The target is a 2'-5' RNA ligase family protein from Chloroflexota.

Target sequence: MQALVSTFPKPFEDQILALWQDLKEKFGSRYIENTTVPHFTWHICDSYDLKAVTPLLEKIATEVEPFEIFVEDVGSFISQAPVVYLKIKPNPPLVKLHSRLWLELLPYAHEPNMLYSPGMWRPHITLALQDLSTEQLEAVLTYVGGQKISWRITIDQFSIFQQDANVSSTLLCHFLFGQGKIY

Starting minibinder: QSLEELLKELDEEIDDAFKDDPDDRKFFKHLLRKLYEYAKKNNDGSEESRREMRQLFLDFIRGWMEIEDEQK

Computed backbone of the complex, before any changes:
């Protein structure tokens, strides 16, 4: 599985890591630590044609200026297990970049996850998945909601993210907005 | 409905929705045309292929329209 993600600047990264730690200590929820670093996800697929995708993402990043996102409220949904997340409020630069990424990645992404299509995408920061019981959900929502999270975060990069079956997730390539830098 | 007729309808909806936002109107029209070119290249003539390409168009517009409604 490969994905395109953005991470957060230090004050907010540290606050999300503290939330991860709180949920681990209070509710035993730790599966999110397998994702290594707090992030939100633009796009997911089985694999990218990295030879084509790398220069494409560099070009896109060069043409994008840093912009703000607004993180407010906690949400949840139930699939096989409860998922708890922070909501990212849609705004024009976020939506425009997402739509561009979806369309331009279409030729180079094998088996894209359709939940990340323009019509299905719900931008969010996952806090817990896989290891919450239904009985814990209301208490977790109350705890996170009680933090009264309302953040304005500047986003200035995205990265290729890879999850291997037996290894924690890794960030492969990093692209700075306005610069198009690759690592 | 043909992909060309769908493109024309969605192009007109972008004109109406972004009547007062010319930069956004141009941006979304550009993306719609890129999606149309992709759909043309990947349409193998089968009924399934045509249905899949139409869903890509509708999904593209639905996402944009739903986010616009939430901001109101």
């Amino acid at each position: 599985m490969q994905a395109l993600v953005s991470t957060f600047p230090k004050p907010f990264e540290d606050q999300i890591l503290a939330l991860w730690q709180d949920l681990k200590e209070k509710f035993g929820s730790r599966y999110i630590e397998n994702t290594t670093v707090p992030h939100f996800t633009w796009h997911i697929c089985d694999s990218y044609d990295l030879k084509a995708v790398t220069p494409l993402l560099e070009k896109i990043a060069t043409e994008v200026e840093p912009f703000e996102i607004f993180v407010e409220d906690v949400g949840s949904f139930i699939s096989q297990a409860p998922v708890v997340y922070l909501k990212i409020k849609p705004n024009p630069p976020l939506v425009k970049l997402h739509s561009r990424l979806w369309l331009e990645l279409l030729p180079y992404a094998h088996e894209p996850n359709m939940l990340y299509s323009p019509g299905m995408w719900r931008p969010h920061i996952t806090l817990a998945l896989q290891d919450l019981s239904t009985e814990q959900l209301e208490a977790v929502l109350t705890y996170v909601g009680g933090q009264k999270i309302s953040w304005r975060i500047t986003i200035d990069q995205f990265s290729i993210f890879q999850q291997d079956a037996n290894v924690s997730s890794t960030l492969l390539c990093h692209f700075l907005f306005g610069q198009g830098k690759i690592y | 409905q043909s992909l060309e007729e769908l493109l024309k309808e969605l192009d007109e909806e972008i004109d109406d929705a972004f009547k007062d936002d010319p930069d956004d109107r141009k941006f979304f029209k550009h993306l719609l045309r890129k999606l149309y070119e992709y759909a043309k290249k990947n349409n193998d003539g089968s009924e399934e292929s045509r249905r899949e390409m139409r869903q890509l168009f509708l999904d593209f517009i639905r996402g944009w329209m739903e986010i616009e409604d939430e901001q109101k």

All structures and binding outcomes here are computational predictions, and none has been measured.

Problem: The binder's Lys34, on helix 2, forms a salt bridge with target Glu104. Does K34V cost us anything in predicted binding?

Solution: Yes, a great deal. The candidate has no reliable docked structure. Valine is short and uncharged, so it probably cannot replace lysine's long reach to the acid. The starting design remains the reference.

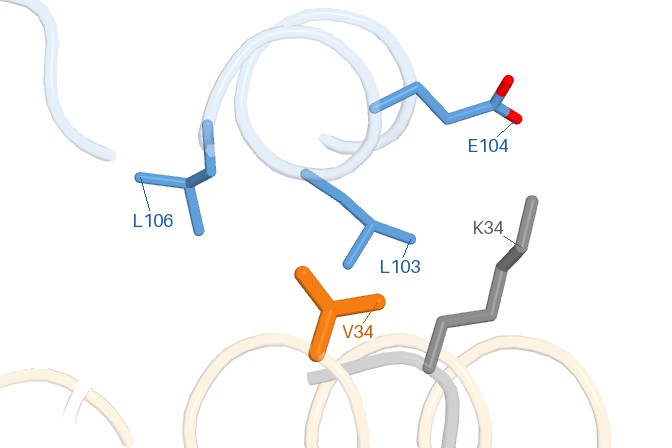
K34V beside target Leu103, Glu104 and Leu106, with the old side chain gray, the new one orange and the target's residues blue. Each close-up shows one of several predicted models, with close polar atoms joined by dashes; the text goes by what most predictions agree on, which may be fewer bonds.

Problem: Binder Gly63, on helix 3, only grazes target Pro118 and Gly119. If we introduce G63D, should we expect improvement?

Solution: Yes, a large one is predicted. Asp63 rests against Pro118 and hydrogen-bonds to the Gly119 backbone, plausibly anchoring the helix to this loop. Binder Leu56 and Phe60 also gain packing, though a few other contacts lapse. This candidate becomes the reference.

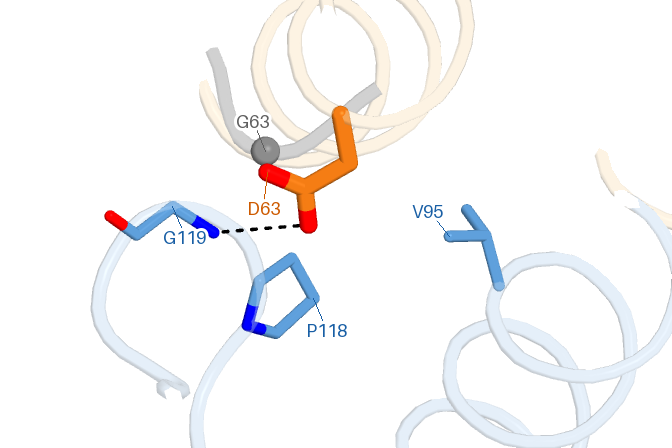
G63D with target Val95, Pro118 and Gly119.

Problem: Binder His30, on helix 2, has no consistent contact with the target. Identify the impact of H30F on predicted binding.

Solution: It increases. Phe30 packs against target Arg100, and binder Leu31 regains its contact there. The nonpolar ring likely suits arginine's long stem and flat tip. The swap joins G63D in the reference.

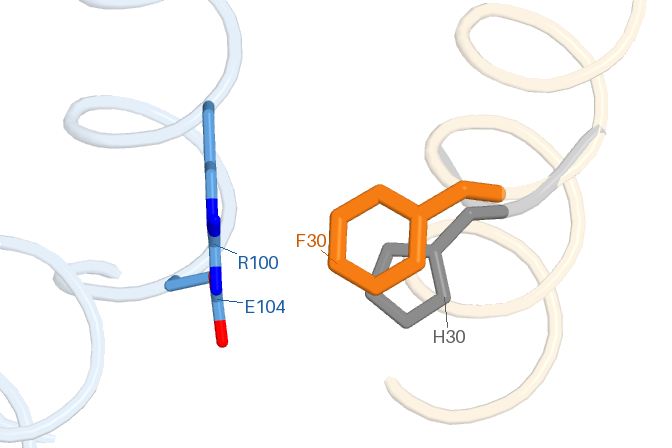
H30F near target Arg100 and Glu104.

Problem: Binder Phe27 touches target Lys96, Phe30 touches Arg100, Phe60 meets Ser99, Leu103 and Pro118, and Trp64 meets Pro92 and Lys96. Does F27W/F30K/F60N/W64Q cost us binding?

Solution: Yes, heavily, and no convincing complex is predicted. Three aromatic groups turn polar, which probably strips away nonpolar packing, but no single swap can be blamed. The reference stands.

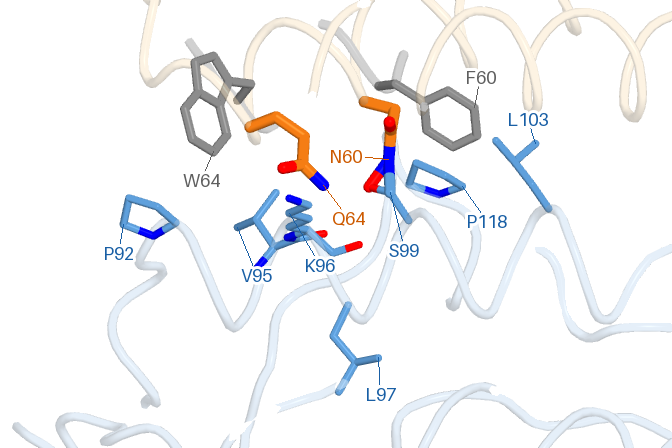
F60N and W64Q among target Pro92, Val95, Lys96, Leu97, Ser99, Leu103 and Pro118.

Problem: Binder Phe27, on helix 2, lies against target Lys96. Should we expect F27Y to help?

Solution: No, expect a steep decline, with no dependable binding arrangement. Tyrosine adds only a hydroxyl, so the site may lack room or a hydrogen-bond partner for it. We keep Phe27.

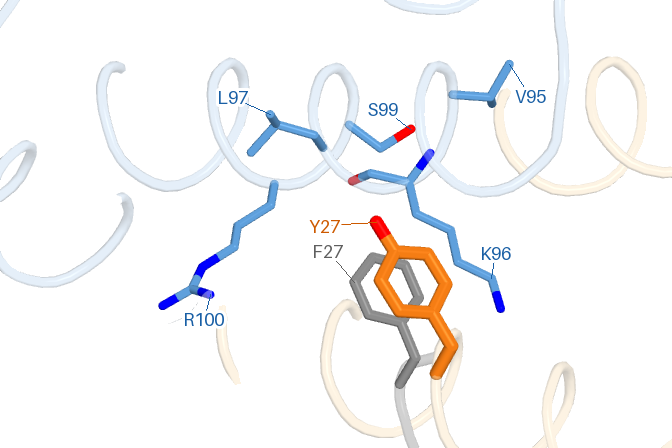
F27Y beside target Val95, Lys96, Leu97, Ser99 and Arg100.

Problem: Binder Ile67, on helix 3, contacts target Asn91, Pro92 and Val95. What does I67A do to predicted binding strength?

Solution: It is essentially unaffected. Alanine keeps those partners and adds Pro90, while binder Glu68 and Gln71 take over from Trp64 at Pro92. A methyl group seems sufficient here, but the reference is unchanged.

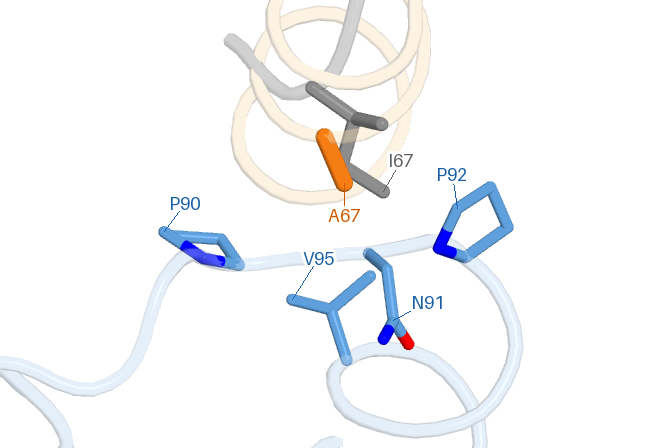
I67A against target Pro90, Asn91, Pro92 and Val95.

Problem: Binder Phe30 covers target Arg100, Asp59 touches Pro118, Phe60 spans Ser99, Leu103 and Pro118, and Ile67 meets Asn91, Pro92 and Val95. Is there a price for F30E/D59L/F60N/I67V?

Solution: Yes, predicted binding drops sharply, and the candidate cannot be placed with confidence. Like the earlier four-swap candidate, it makes positions 30 and 60 polar, a plausible but unisolated cause. It is discarded.

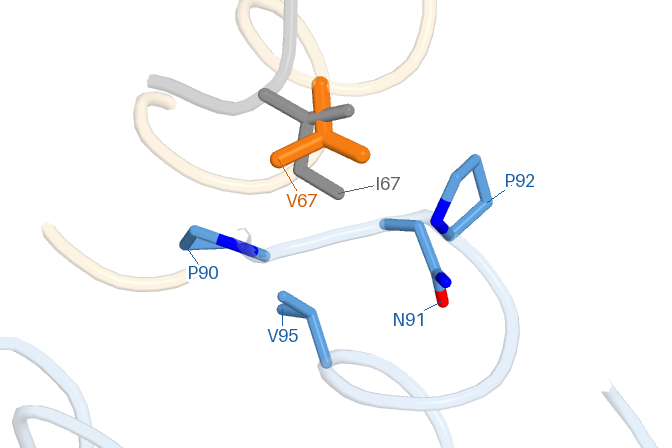
I67V with target Pro90, Asn91, Pro92 and Val95.

Problem: Binder Lys34 now lies against target Leu103 as well as pairing with Glu104. Would K34I be expected to improve binding?

Solution: No, expect a decline. Isoleucine touches both residues but cannot form the salt bridge. Together with the valine result, this suggests that nonpolar contact does not replace the charge. Lys34 stays.

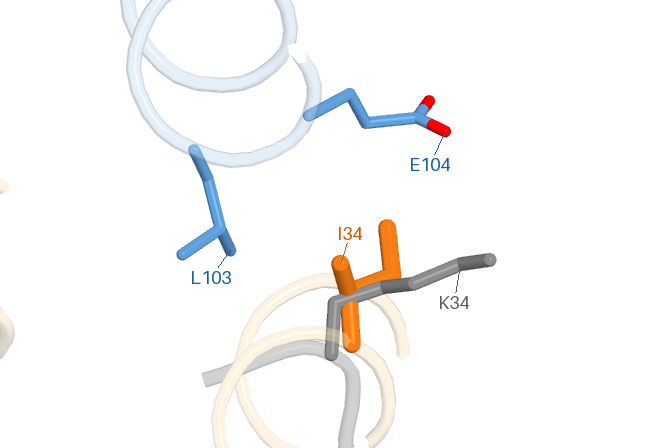
K34I next to target Leu103 and Glu104.

Problem: Binder Leu56, on helix 3, nestles against target Trp102 and Pro118. Identify the predicted effect of L56W.

Solution: Binding weakens greatly. Trp56 keeps Pro118 but trades Trp102 for Leu103, while binder Lys34 and Leu35 lose Leu103. The bulky ring probably displaces its neighbours, so leucine is retained.

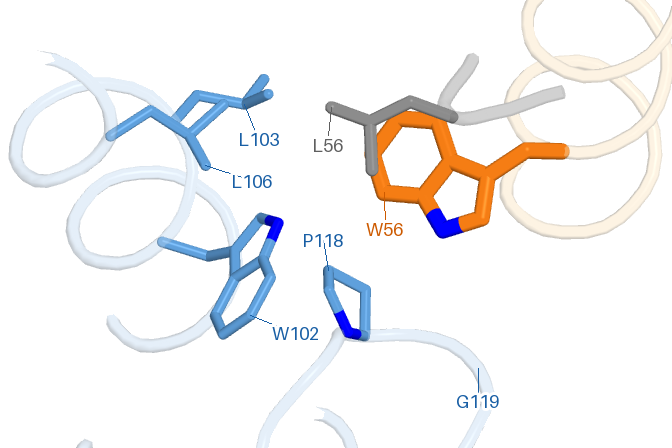
L56W among target Trp102, Leu103, Leu106, Pro118 and Gly119.

Problem: Binder Phe60, on helix 3, sits against target Ser99, Leu103 and Pro118. Does F60I sacrifice any binding?

Solution: No, predicted binding holds. Isoleucine reaches the same partners, with some reshuffling nearby. The position appears to need nonpolar packing more than a ring. The reference does not change.

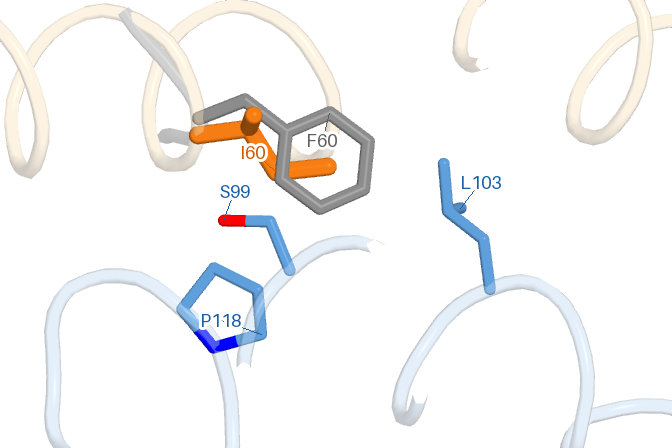
F60I with target Ser99, Leu103 and Pro118.

Problem: Binder Tyr38, on helix 2, leans on target Leu106 and Pro107. If we introduce Y38W, should the binder improve?

Solution: No, a large decline is expected. Tryptophan holds Leu106 but loses Pro107. That small change hardly explains the drop, though the wider ring may fit poorly. We keep Tyr38.

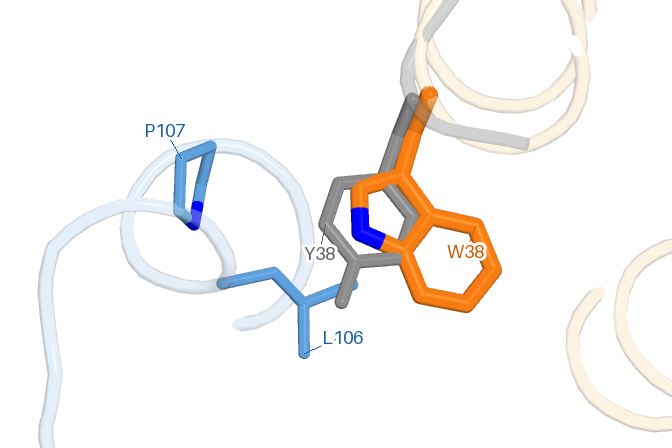
Y38W beside target Leu106 and Pro107.

Problem: Binder Asp59, on helix 3, touches target Pro118. How does D59A affect predicted binding?

Solution: It stays about level. Alanine still touches Pro118, although binder Glu70 loses target Pro90. The carboxylate seems dispensable in this reference, which we keep as it is.

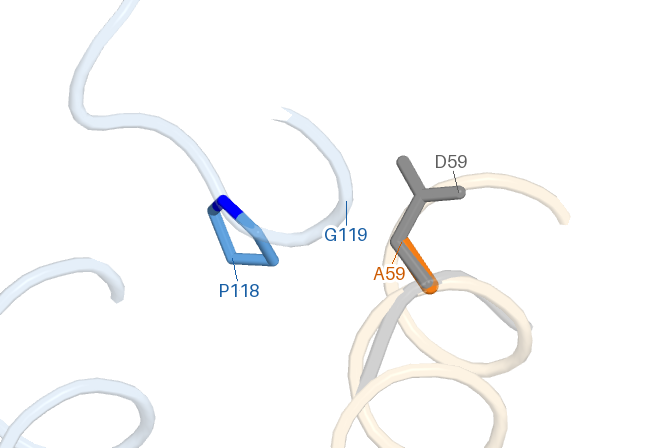
D59A near target Pro118 and Gly119.

Problem: Binder Asp24 and Lys34 form salt bridges with target Lys96 and Glu104 respectively, and Lys34 also touches Leu103. Binder Tyr38 meets Leu106 and Pro107, and Arg62 brushes Gly119. Does D24N/K34R/Y38H/R62K cost us anything?

Solution: No meaningful cost is predicted. Asn24 hydrogen-bonds to Lys96, Arg34 preserves lysine's contacts, and Lys62 still brushes Gly119. His38 gives up Pro107, suggesting that tryptophan's trouble lay in its bulk more than in that lost contact. Effects could offset one another here, and none of these swaps is carried forward.

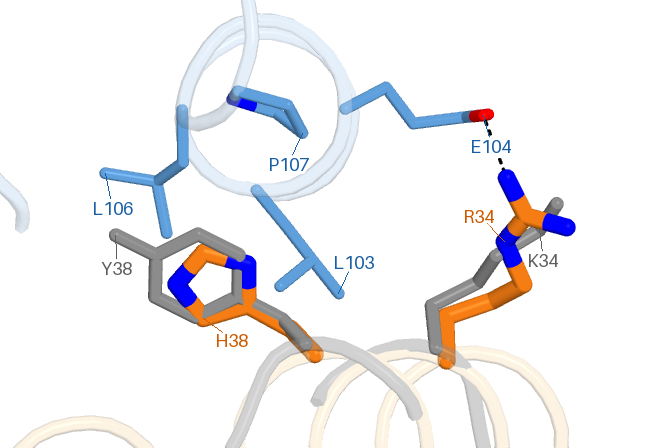
K34R and Y38H with target Leu103, Glu104, Leu106 and Pro107.

Problem: Binder Leu31 contacts target Ser99, Arg100 and Leu103, Leu56 meets Trp102 and Pro118, Arg62 skims Gly119, and Ile67 meets Asn91, Pro92 and Val95. Should we expect a gain from L31V/L56S/R62Y/I67A?

Solution: No, expect a severe loss, with no trustworthy docking. I67A is tolerated alone, so suspicion falls on the others, particularly the shortening of two well-packed leucines. The reference stands.

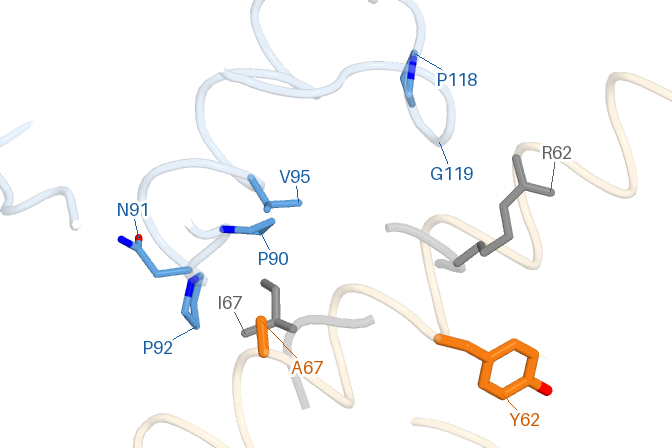
I67A and R62Y near target Pro90, Asn91, Pro92, Val95, Pro118 and Gly119.

Problem: Binder Leu35, on helix 2, presses against target Leu103. Identify the impact of L35F.

Solution: Predicted binding falls sharply. Phe35 still meets Leu103, but binder Lys34 now lies near the like-charged target Lys59, and binder Glu70 loses target Pro90. The larger ring may push the binder out of position. Leu35 stays.

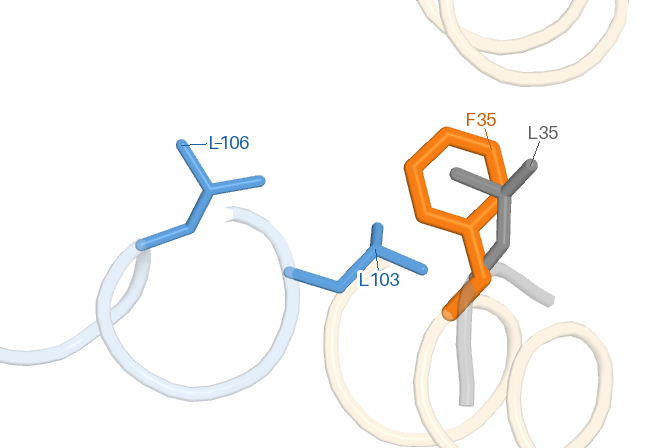
L35F beside target Leu103 and Leu106.

Problem: On helix 3, binder Phe60 touches target Ser99, Leu103 and Pro118, Trp64 touches Pro92 and Lys96, and Ile67 touches Asn91, Pro92 and Val95. Binder Gln71 has no lasting contact. Does F60I/W64M/I67A/Q71E cost us binding?

Solution: No, it is predicted to gain binding. Ile60 and Met64 keep their predecessors' partners, Ala67 adds Pro90, and Glu71 reaches Pro92. Binder Phe28 also picks up target Lys96, while a few other contacts fade. Slimmer side chains may let the helix settle better. F60I and I67A are each neutral alone, so the credit belongs to the set, and all four enter the reference.

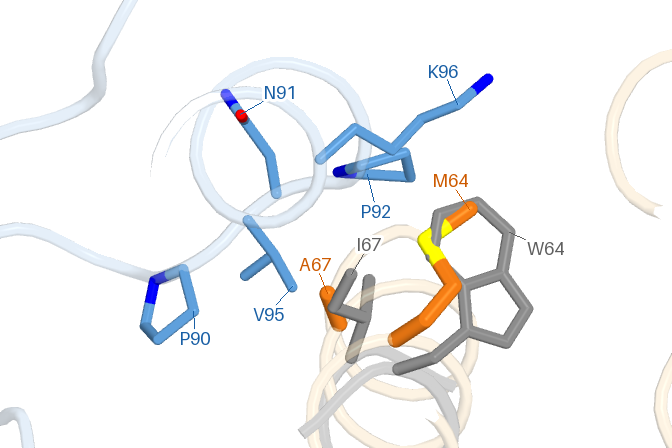
I67A and W64M with target Pro90, Asn91, Pro92, Val95 and Lys96.

Problem: Binder Glu68, on helix 3, makes only glancing contact with target Pro92. Should we expect E68F to improve matters?

Solution: No, expect little change. The ring does pack against Pro92, but binder Met64, Ala67 and Glu71 already touch that proline, so more cover may add little. The reference keeps Glu68.

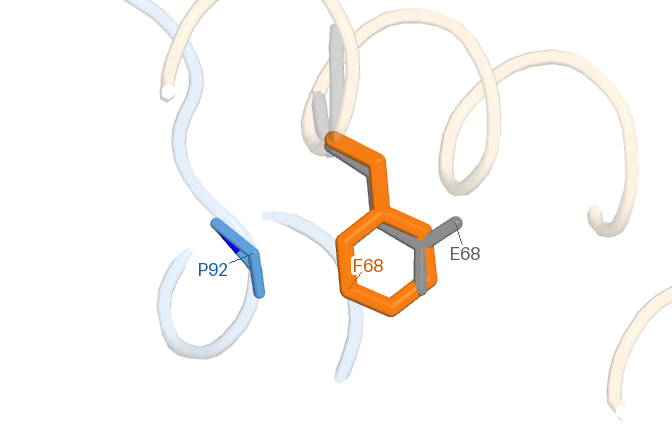
E68F beside target Pro92.

The best design carries H30F/F60I/G63D/W64M/I67A/Q71E. It has a confidently modelled interface and is predicted to bind far better than the start.

Final sequence: QSLEELLKELDEEIDDAFKDDPDDRKFFKFLLRKLYEYAKKNNDGSEESRREMRQLFLDIIRDMMEAEDEEK

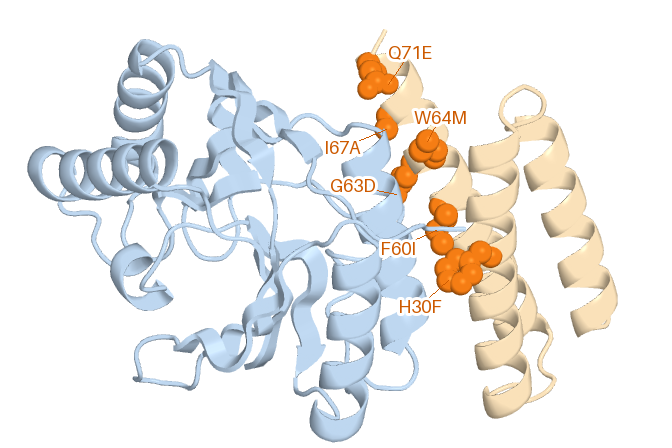
The final complex, with the target pale blue, the binder pale orange and side chains that differ from the start as orange spheres.

The predictions favor a snug nonpolar face against the target helix running from Pro92 to Leu106. On the binder, that means phenylalanine at 27 and 30 around target Lys96 and Arg100, leucine at 31, 35 and 56 around Leu103, and isoleucine or phenylalanine at 60. Tyr38 covers target Leu106 and Pro107, while binder Met64, Ala67 and Glu71, favored together with Ile60, fit around target Pro92.

Polar contacts flank this face. The predictions favor aspartate at binder position 63 for the target's Gly119 backbone, and a long positive side chain at 34 for Glu104. Binder Asp24 pairs with target Lys96, though asparagine appears tolerable, and positions 59 and 68 look permissive. The changes to avoid are extra bulk at 35, 38 or 56, tyrosine at 27, a branched nonpolar residue at 34 and, on the weaker evidence of combined swaps, polar residues at both 30 and 60.